Redesigning a helical minibinder against a phosphohistidine phosphatase

A proline flanked by two phenylalanines marks the binding site on this phosphohistidine phosphatase from Sphingobacteriia. Nearby lie a methionine, a glycine-rich loop and several acidic side chains. The binder, 88 residues long, meets this surface with two helices. All structures and binding effects here are predicted by computation, and none is measured experimentally.

Target sequence: MPKQLLIIRHAKAEEADFKKPDFKRALSHRGEKNAQEMAKRLKTKKLHPQILYSSPALRAISTTRYFAHELGIAQSDIIQDPEIYDALTDTLLNCINRMDDQADFVALFGHNPSITDLVNKFCGAEIYNIPTCGIALIQFPFDSWKMLSAGTGELILYDYPKNEH

Starting binder: MSELERLERLLRRARRFYREAARAARKYARYYRRRMKRAKENGASPEELALLEKKFEFFVRFFRRRFQKMQKRIERLEREVREARRNQ

In silico complex, binder last:
Amino acid sequence: MPKQLLIIRHAKAEEADFKKPDFKRALSHRGEKNAQEMAKRLKTKKLHPQILYSSPALRAISTTRYFAHELGIAQSDIIQDPEIYDALTDTLLNCINRMDDQADFVALFGHNPSITDLVNKFCGAEIYNIPTCGIALIQFPFDSWKMLSAGTGELILYDYPKNEH
Amino acid sequence: MSELERLERLLRRARRFYREAARAARKYARYYRRRMKRAKENGASPEELALLEKKFEFFVRFFRRRFQKMQKRIERLEREVREARRNQ
């Protein structure tokens, strides 16, 4: 099956606080609501990733868990990858190129600016900045993750919490 | 930034992406052709060869559709740039 990649920015976190490590910043109340809403939108569209790759940062893995719950995805199908945290674009691409080819539809929960840059490089999109809990679904013509590269993707869906006006 | 400068920037980016996609399409077209040739040489079953052909056909249709869309976008931007230049 041709590969589909769903790139998701973590939902809104609490404001930065020098007393807490960035890695442990939790989702805000609004962020929790947005994660639930956006996961429901995927469910309504019958978009069910087989595996969820996530940055282990609390805000990212918390977002991932809301999506897994709504979409009925088992905890064992959530993979935390430390390399996604603070990743440069090329690091994210390497993470994607190493994914297991037995899965044909995968989500990656990550951080800006690299996820925005990656979506633009894959698809030729003109996205300035993916909003928190924004989702980008990209279709590729390949059946192997190692073949995904700049210029080879098509943006099928781009959505975010306030995409109604 | 002026509307003309914005449109010129968008046009340059669209053309750059088109070239990048074309390079990728040529690279992977060569890859698929070699893969099919080796499969035939190695005695691949009719089912294996049919599967490889199906993958190649999907790849060709995917990029054909993408290039058509990119070309239409480039043509639209070229028209908008020309119009913006006339209005200066």
């Amino acid at each position: 099956m041709p590969k589909q990649l769903l790139i998701i920015r973590h939902a809104k976190a609490e404001e930065a606080d020098f007393k807490k490590p960035d890695f442990k910043r939790a989702l805000s109340h609004r962020g929790e609501k947005n994660a639930q809403e956006m996961a429901k939108r995927l469910k309504t569209k019958k978009l069910h990733p087989q595996i969820l790759y996530s940055s282990p940062a609390l805000r990212a893995i918390s977002t991932t868990r809301y999506f897994a719950h709504e979409l009925g995805i088992a905890q064992s199908d959530i993979i935390q990858d430390p390399e996604i945290y603070d990743a440069l674009t090329d690091t994210l691409l390497n993470c994607i190129n190493r994914m297991d080819d037995q899965a044909d539809f995968v989500a990656l929960f990550g951080h800006n600016p690299s996820i925005t840059d990656l979506v633009n490089k894959f698809c030729g999109a003109e996205i300035y900045n993916i909003p928190t809990c924004g989702i980008a679904l990209i279709q590729f013509p390949f059946d192997s993750w190692k073949m995904l590269s700049a210029g080879t993707g098509e943006l099928i869906l781009y959505d975010y919490p306030k995409n109604e006006h | 930034m002026s509307e003309l400068e914005r449109l010129e920037r968008l046009l340059r980016r669209a053309r750059r992406f088109y070239r990048e996609a074309a390079r990728a399409a040529r690279k992977y077209a060569r890859y698929y052709r070699r893969r099919m040739k080796r499969a035939k040489e190695n005695g691949a079953s009719p089912e294996e060869l049919a599967l490889l052909e199906k993958k190649f056909e999907f790849f060709v249709r995917f990029f054909r559709r993408r290039f058509q869309k990119m070309q239409k976008r480039i043509e639209r931007l070229e028209r908008e740039v020309r119009e913006a230049r006339r209005n200066q």

Each mutant is compared with the parent sequence, the best design up to that point, and replaces it only if it improves on it.

The first mutant has threonine in place of Ala21 in helix 1 and tyrosine in place of Phe59 in helix 2, and is computed to be strongly unfavorable. In the parent, Ala21 rests against the target's Gly151, and Phe59 against its Pro141 and Phe142. Both mutations add bulk and a hydroxyl, which close contacts may not tolerate, but no reliable pose emerges to show which is responsible.

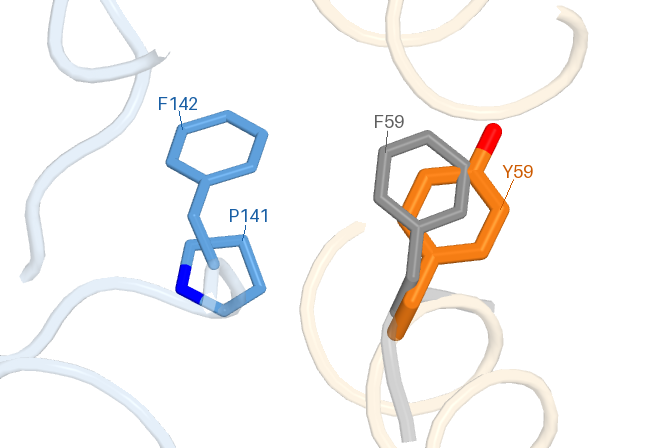
Tyrosine in place of Phe59 near Pro141 and Phe142, with the old side chain gray, the new one orange and target residues blue. Each close-up shows one of several predicted models, with close polar atoms joined by dashes; the text goes by what most predictions agree on, which may be fewer bonds.

Lysine in place of Glu20 in helix 1, with tryptophan in place of Phe62 in helix 2, is also computed to be strongly unfavorable. Position 20 keeps touching the target's Ala150. Phe62 spans target residues Gln139 to Pro141 and Thr152 to Glu154, whereas tryptophan loses Gln139 and Thr152, and the binder's Phe59 slips off Pro141. The larger ring may fit poorly, although the charge reversal could also contribute.

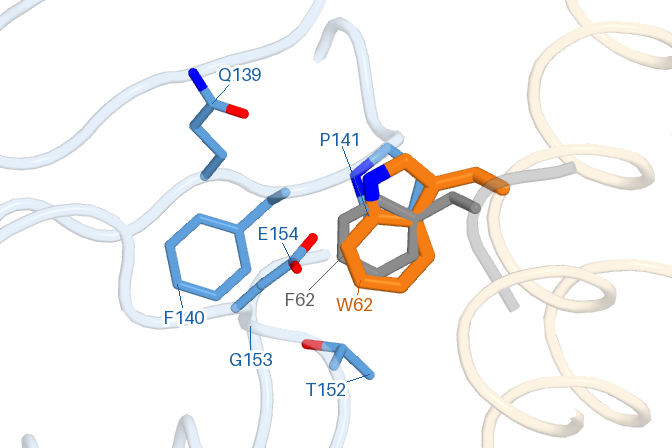
Tryptophan in place of Phe62, with target residues Gln139 to Pro141 and Thr152 to Glu154.

Another mutant combines histidine in place of Phe17 in helix 1 with tyrosine in place of Phe62. The pair is computed to be unfavorable. Histidine keeps the target's Cys123, Gly124 and Gly151 but loses Phe122. Tyrosine trades several nonpolar contacts for hydrogen bonds to the target backbone at Gln139, Thr152 and Glu154. These may not repay the cost of taking polar groups out of water.

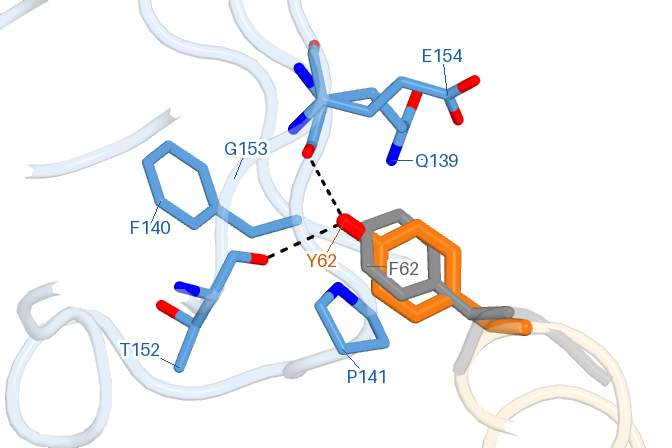
Tyrosine in place of Phe62, with the target's Gln139, Pro141, Thr152 and Glu154.

On its own, glutamine in place of Phe17 is computed to be unfavorable. It leaves Phe122 and Cys123 and only brushes the surrounding target residues, while the binder's Glu20 loses Ala150. As with histidine, a polar side chain may be a poor match here.

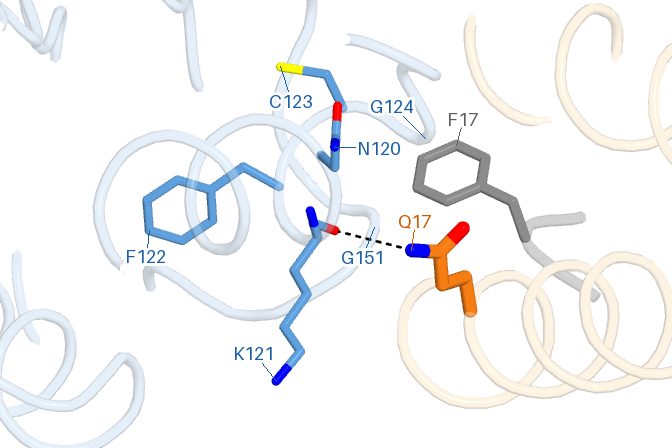
Glutamine in place of Phe17, with target residues Asn120 to Gly124 and Gly151.

Methionine in place of Phe63 and alanine in place of Asn87, both in helix 2, are together computed to be favorable. Phe63 lies against the target's Thr152, whereas methionine only grazes Pro141 and Gly151. Position 87 makes no lasting contact either way, and the binder's Phe62 loses some packing, so the contacts do not explain the gain. This mutant becomes the parent sequence.

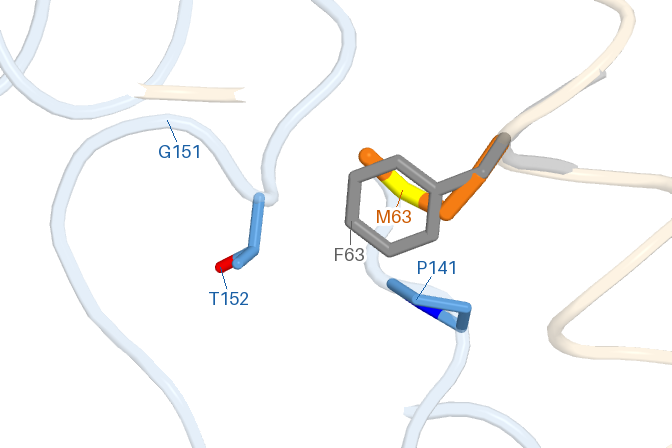
Methionine in place of Phe63, with the target's Pro141, Gly151 and Thr152.

Isoleucine in place of Phe17 is computed to be favorable as well. It gives up the ring's packing and lightly touches the target's Asn120, Lys121, Ala150 and Gly151. The binder shifts: its Arg13 changes salt-bridge partner from Glu126 to Asp117, its Arg35 pairs with Asp143, and its Phe62 regains Glu154. A compact nonpolar side chain may let the helices settle better. The mutation is carried forward.

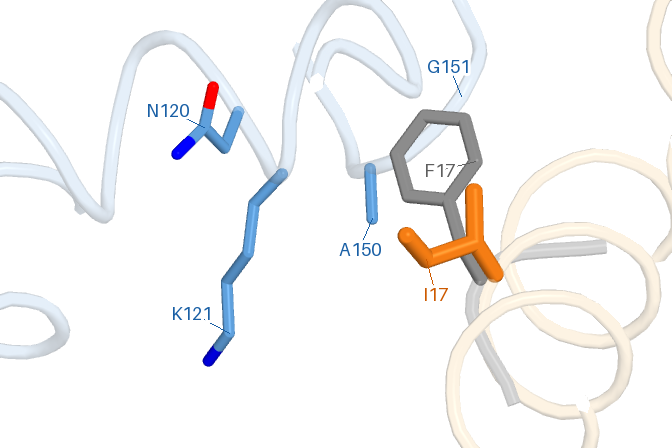
Isoleucine in place of Phe17 near the target's Asn120, Lys121, Ala150 and Gly151, with the old binder overlaid on the new pose.

With tyrosine in place of Arg13 in helix 1 and isoleucine in place of Phe62, the change is computed to be strongly unfavorable. Tyrosine cannot keep the salt bridge to the target's Asp117, and isoleucine retains only Pro141 among the ring's partners. Either loss could matter, though phenylalanine's flat, nonpolar face seems hard to replace.

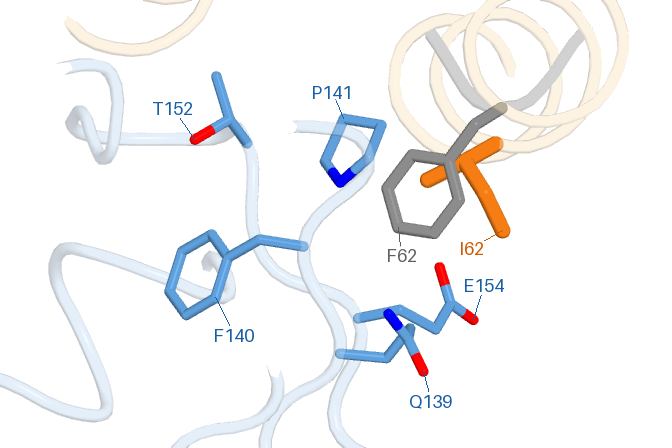
Isoleucine in place of Phe62, with target residues Gln139 to Pro141, Thr152 and Glu154.

A helix 1 mutant with tyrosine in place of Ala24 and valine in place of Tyr28 is computed to be unfavorable. Where alanine makes glancing contact, the new tyrosine presses against the target's Phe142, Met147, Ser149 and Thr152. Valine still reaches Phe142 and Met147 but loses Tyr28's hydrogen bond to Asp143. The binder's Glu20, Arg35 and Met63 also lose contacts, suggesting that moving the ring disturbs the wider fit.

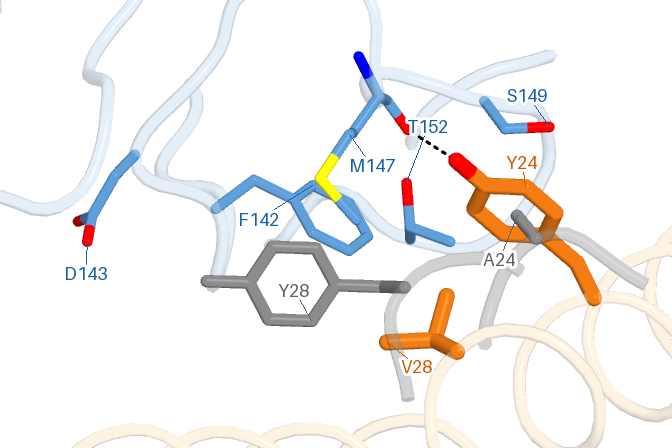
Tyrosine in place of Ala24 and valine in place of Tyr28, with the target's Phe142, Asp143 and Met147.

Serine in place of Glu20 and leucine in place of Lys27, again in helix 1, are computed to be neutral. Their contacts with the target's Ala150 and Met147, respectively, become faint, so neither original contact appears essential.

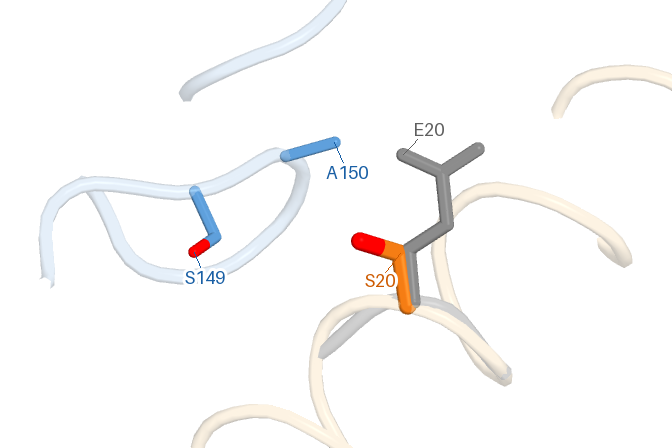
Serine in place of Glu20, with the target's Ser149 and Ala150.

Methionine in place of Leu10, early in helix 1, is likewise computed to be neutral. It reaches the target's Glu126, which leucine no longer steadily touches, but a nonpolar chain presumably gains little beside a charged residue.

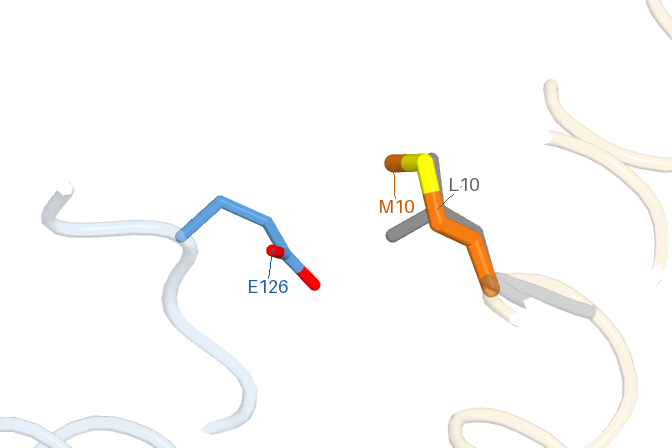
Methionine in place of Leu10, with the target's Glu126.

In helix 2, lysine in place of Val60 and lysine in place of Arg66 are computed to make little difference. Position 60 stays clear of the target. Lys66 loses a hydrogen bond to Gly151 but keeps those to the backbone of Cys123 and Gly153, along with the Glu154 salt bridge. Either long, positive side chain seems adequate.

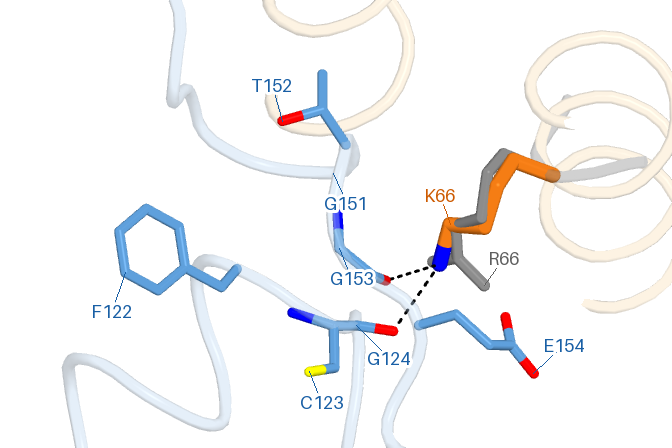
Lysine in place of Arg66, with the target's Cys123, Gly151, Gly153 and Glu154.

Proline in place of Arg73, farther along helix 2, is computed to be neutral. It removes a salt bridge with the target's Glu126, and proline usually disrupts helices, so the contacts leave this tolerance unexplained. The parent keeps arginine.

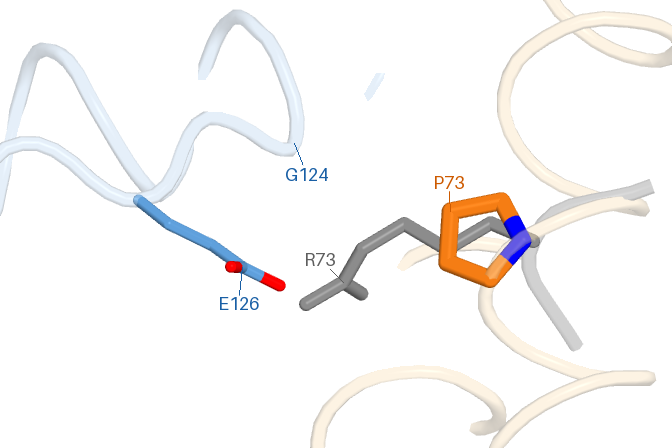
Proline in place of Arg73, with the target's Gly124 and Glu126.

Aspartate in place of Arg9 in helix 1, together with histidine in place of Met70 in helix 2, is computed to be favorable. Position 9 has no stable target contact before or after. Methionine hardly reaches the target's Gly151, whereas histidine lies against it and hydrogen bonds to its backbone, which glycine leaves accessible. The binder's Ile17 settles on Lys121 and its Arg65 pairs with Glu154, while Arg13 and Arg66 lose salt bridges. Histidine is a plausible cause, though it is not tested alone. Both mutations enter the parent sequence.

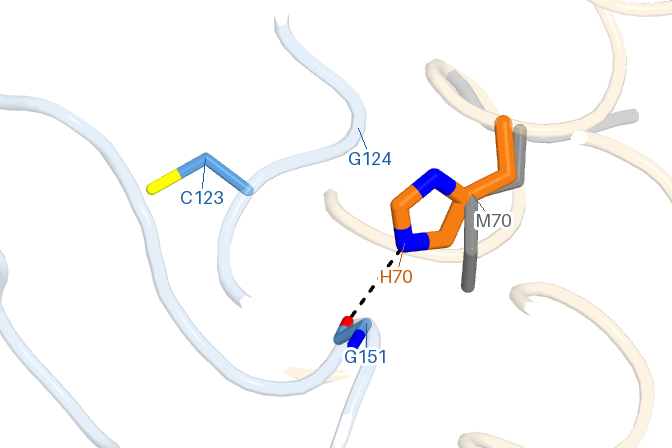
Histidine in place of Met70, with the target's Cys123, Gly124 and Gly151.

Tried alone, serine in place of Glu20 is computed to be neutral. It keeps contact with the target's Ala150 and adds a hydrogen bond to its backbone, while the binder's Arg73 loses one to Gly124. A negative charge appears unnecessary here.

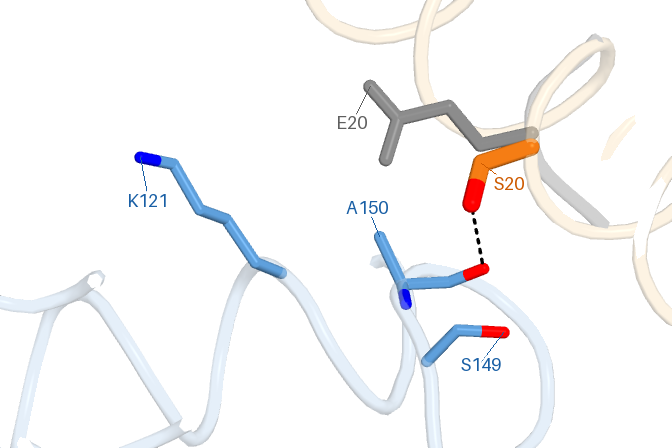
Serine in place of Glu20, with the target's Lys121, Ser149 and Ala150.

For tryptophan in place of Phe58 in helix 2, the effect is computed to be negligible. Both rings rest on the target's Pro2 and Pro141, so the larger one fits without finding a new partner.

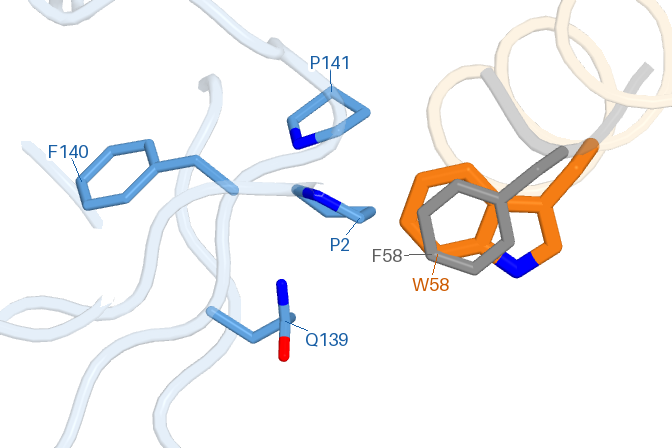
Tryptophan in place of Phe58, with the target's Pro2 and Pro141.

Phenylalanine in place of Lys55 and alanine in place of Glu75, both in helix 2, are computed to be neutral. Position 55 exchanges a salt bridge with the target's Asp143 for packing against Pro2, Phe142 and Asp143, apparently an even trade. Position 75 stays out of the interface.

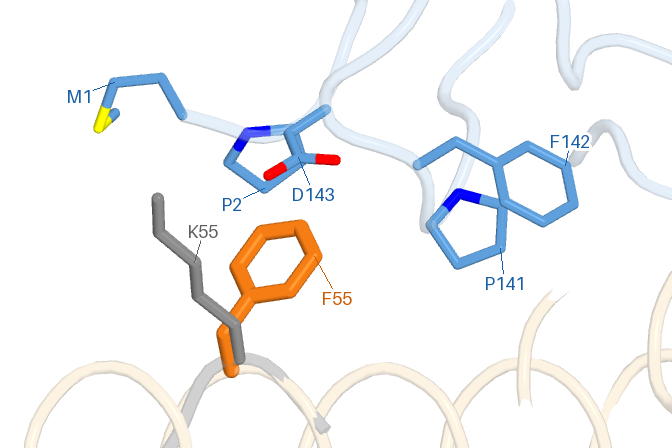
Phenylalanine in place of Lys55, with the target's Pro2, Phe142 and Asp143.

The best design carries the new residues Asp9, Ile17, Met63, His70 and Ala87. It is computed to be far more favorable than the start, with a confidently predicted interface.

Final binder: MSELERLEDLLRRARRIYREAARAARKYARYYRRRMKRAKENGASPEELALLEKKFEFFVRFMRRRFQKHQKRIERLEREVREARRAQ

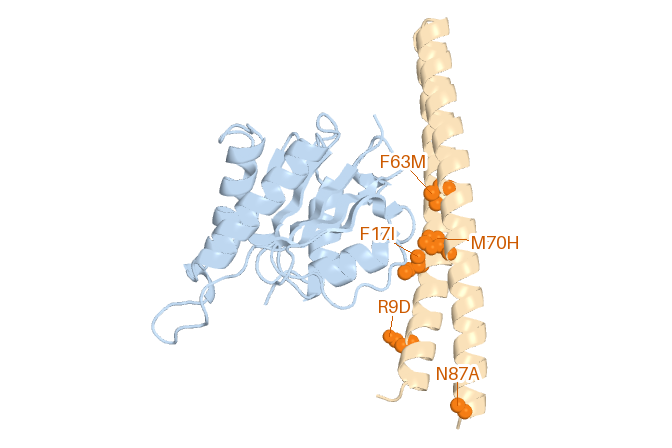
The final complex, with the target pale blue, the binder pale orange and the mutated side chains as orange spheres.

The predictions favor a nonpolar core over the target's Pro141, Phe142 and Met147, supplied by the binder's Tyr28, Tyr31, Phe58, Phe59, Phe62 and Met63. Along the target's glycines, they favor designs with a small residue at 21 and backbone hydrogen bonding from histidine at 70 and arginine or lysine at 66. Position 17 does best with compact, nonpolar isoleucine. Positive binder side chains meet the target's Glu126, Asp143 and Glu154, although individual salt bridges are often dispensable, and positions 10, 20, 27, 55 and 58 tolerate some change.

The predictions disfavor polar residues at 17, moving the ring from 28 to 24, and enlarging Ala21 and Phe59 together. Every mutant that replaces Phe62 also fares worse, and although each carries a second mutation, keeping phenylalanine there is the choice the predictions support.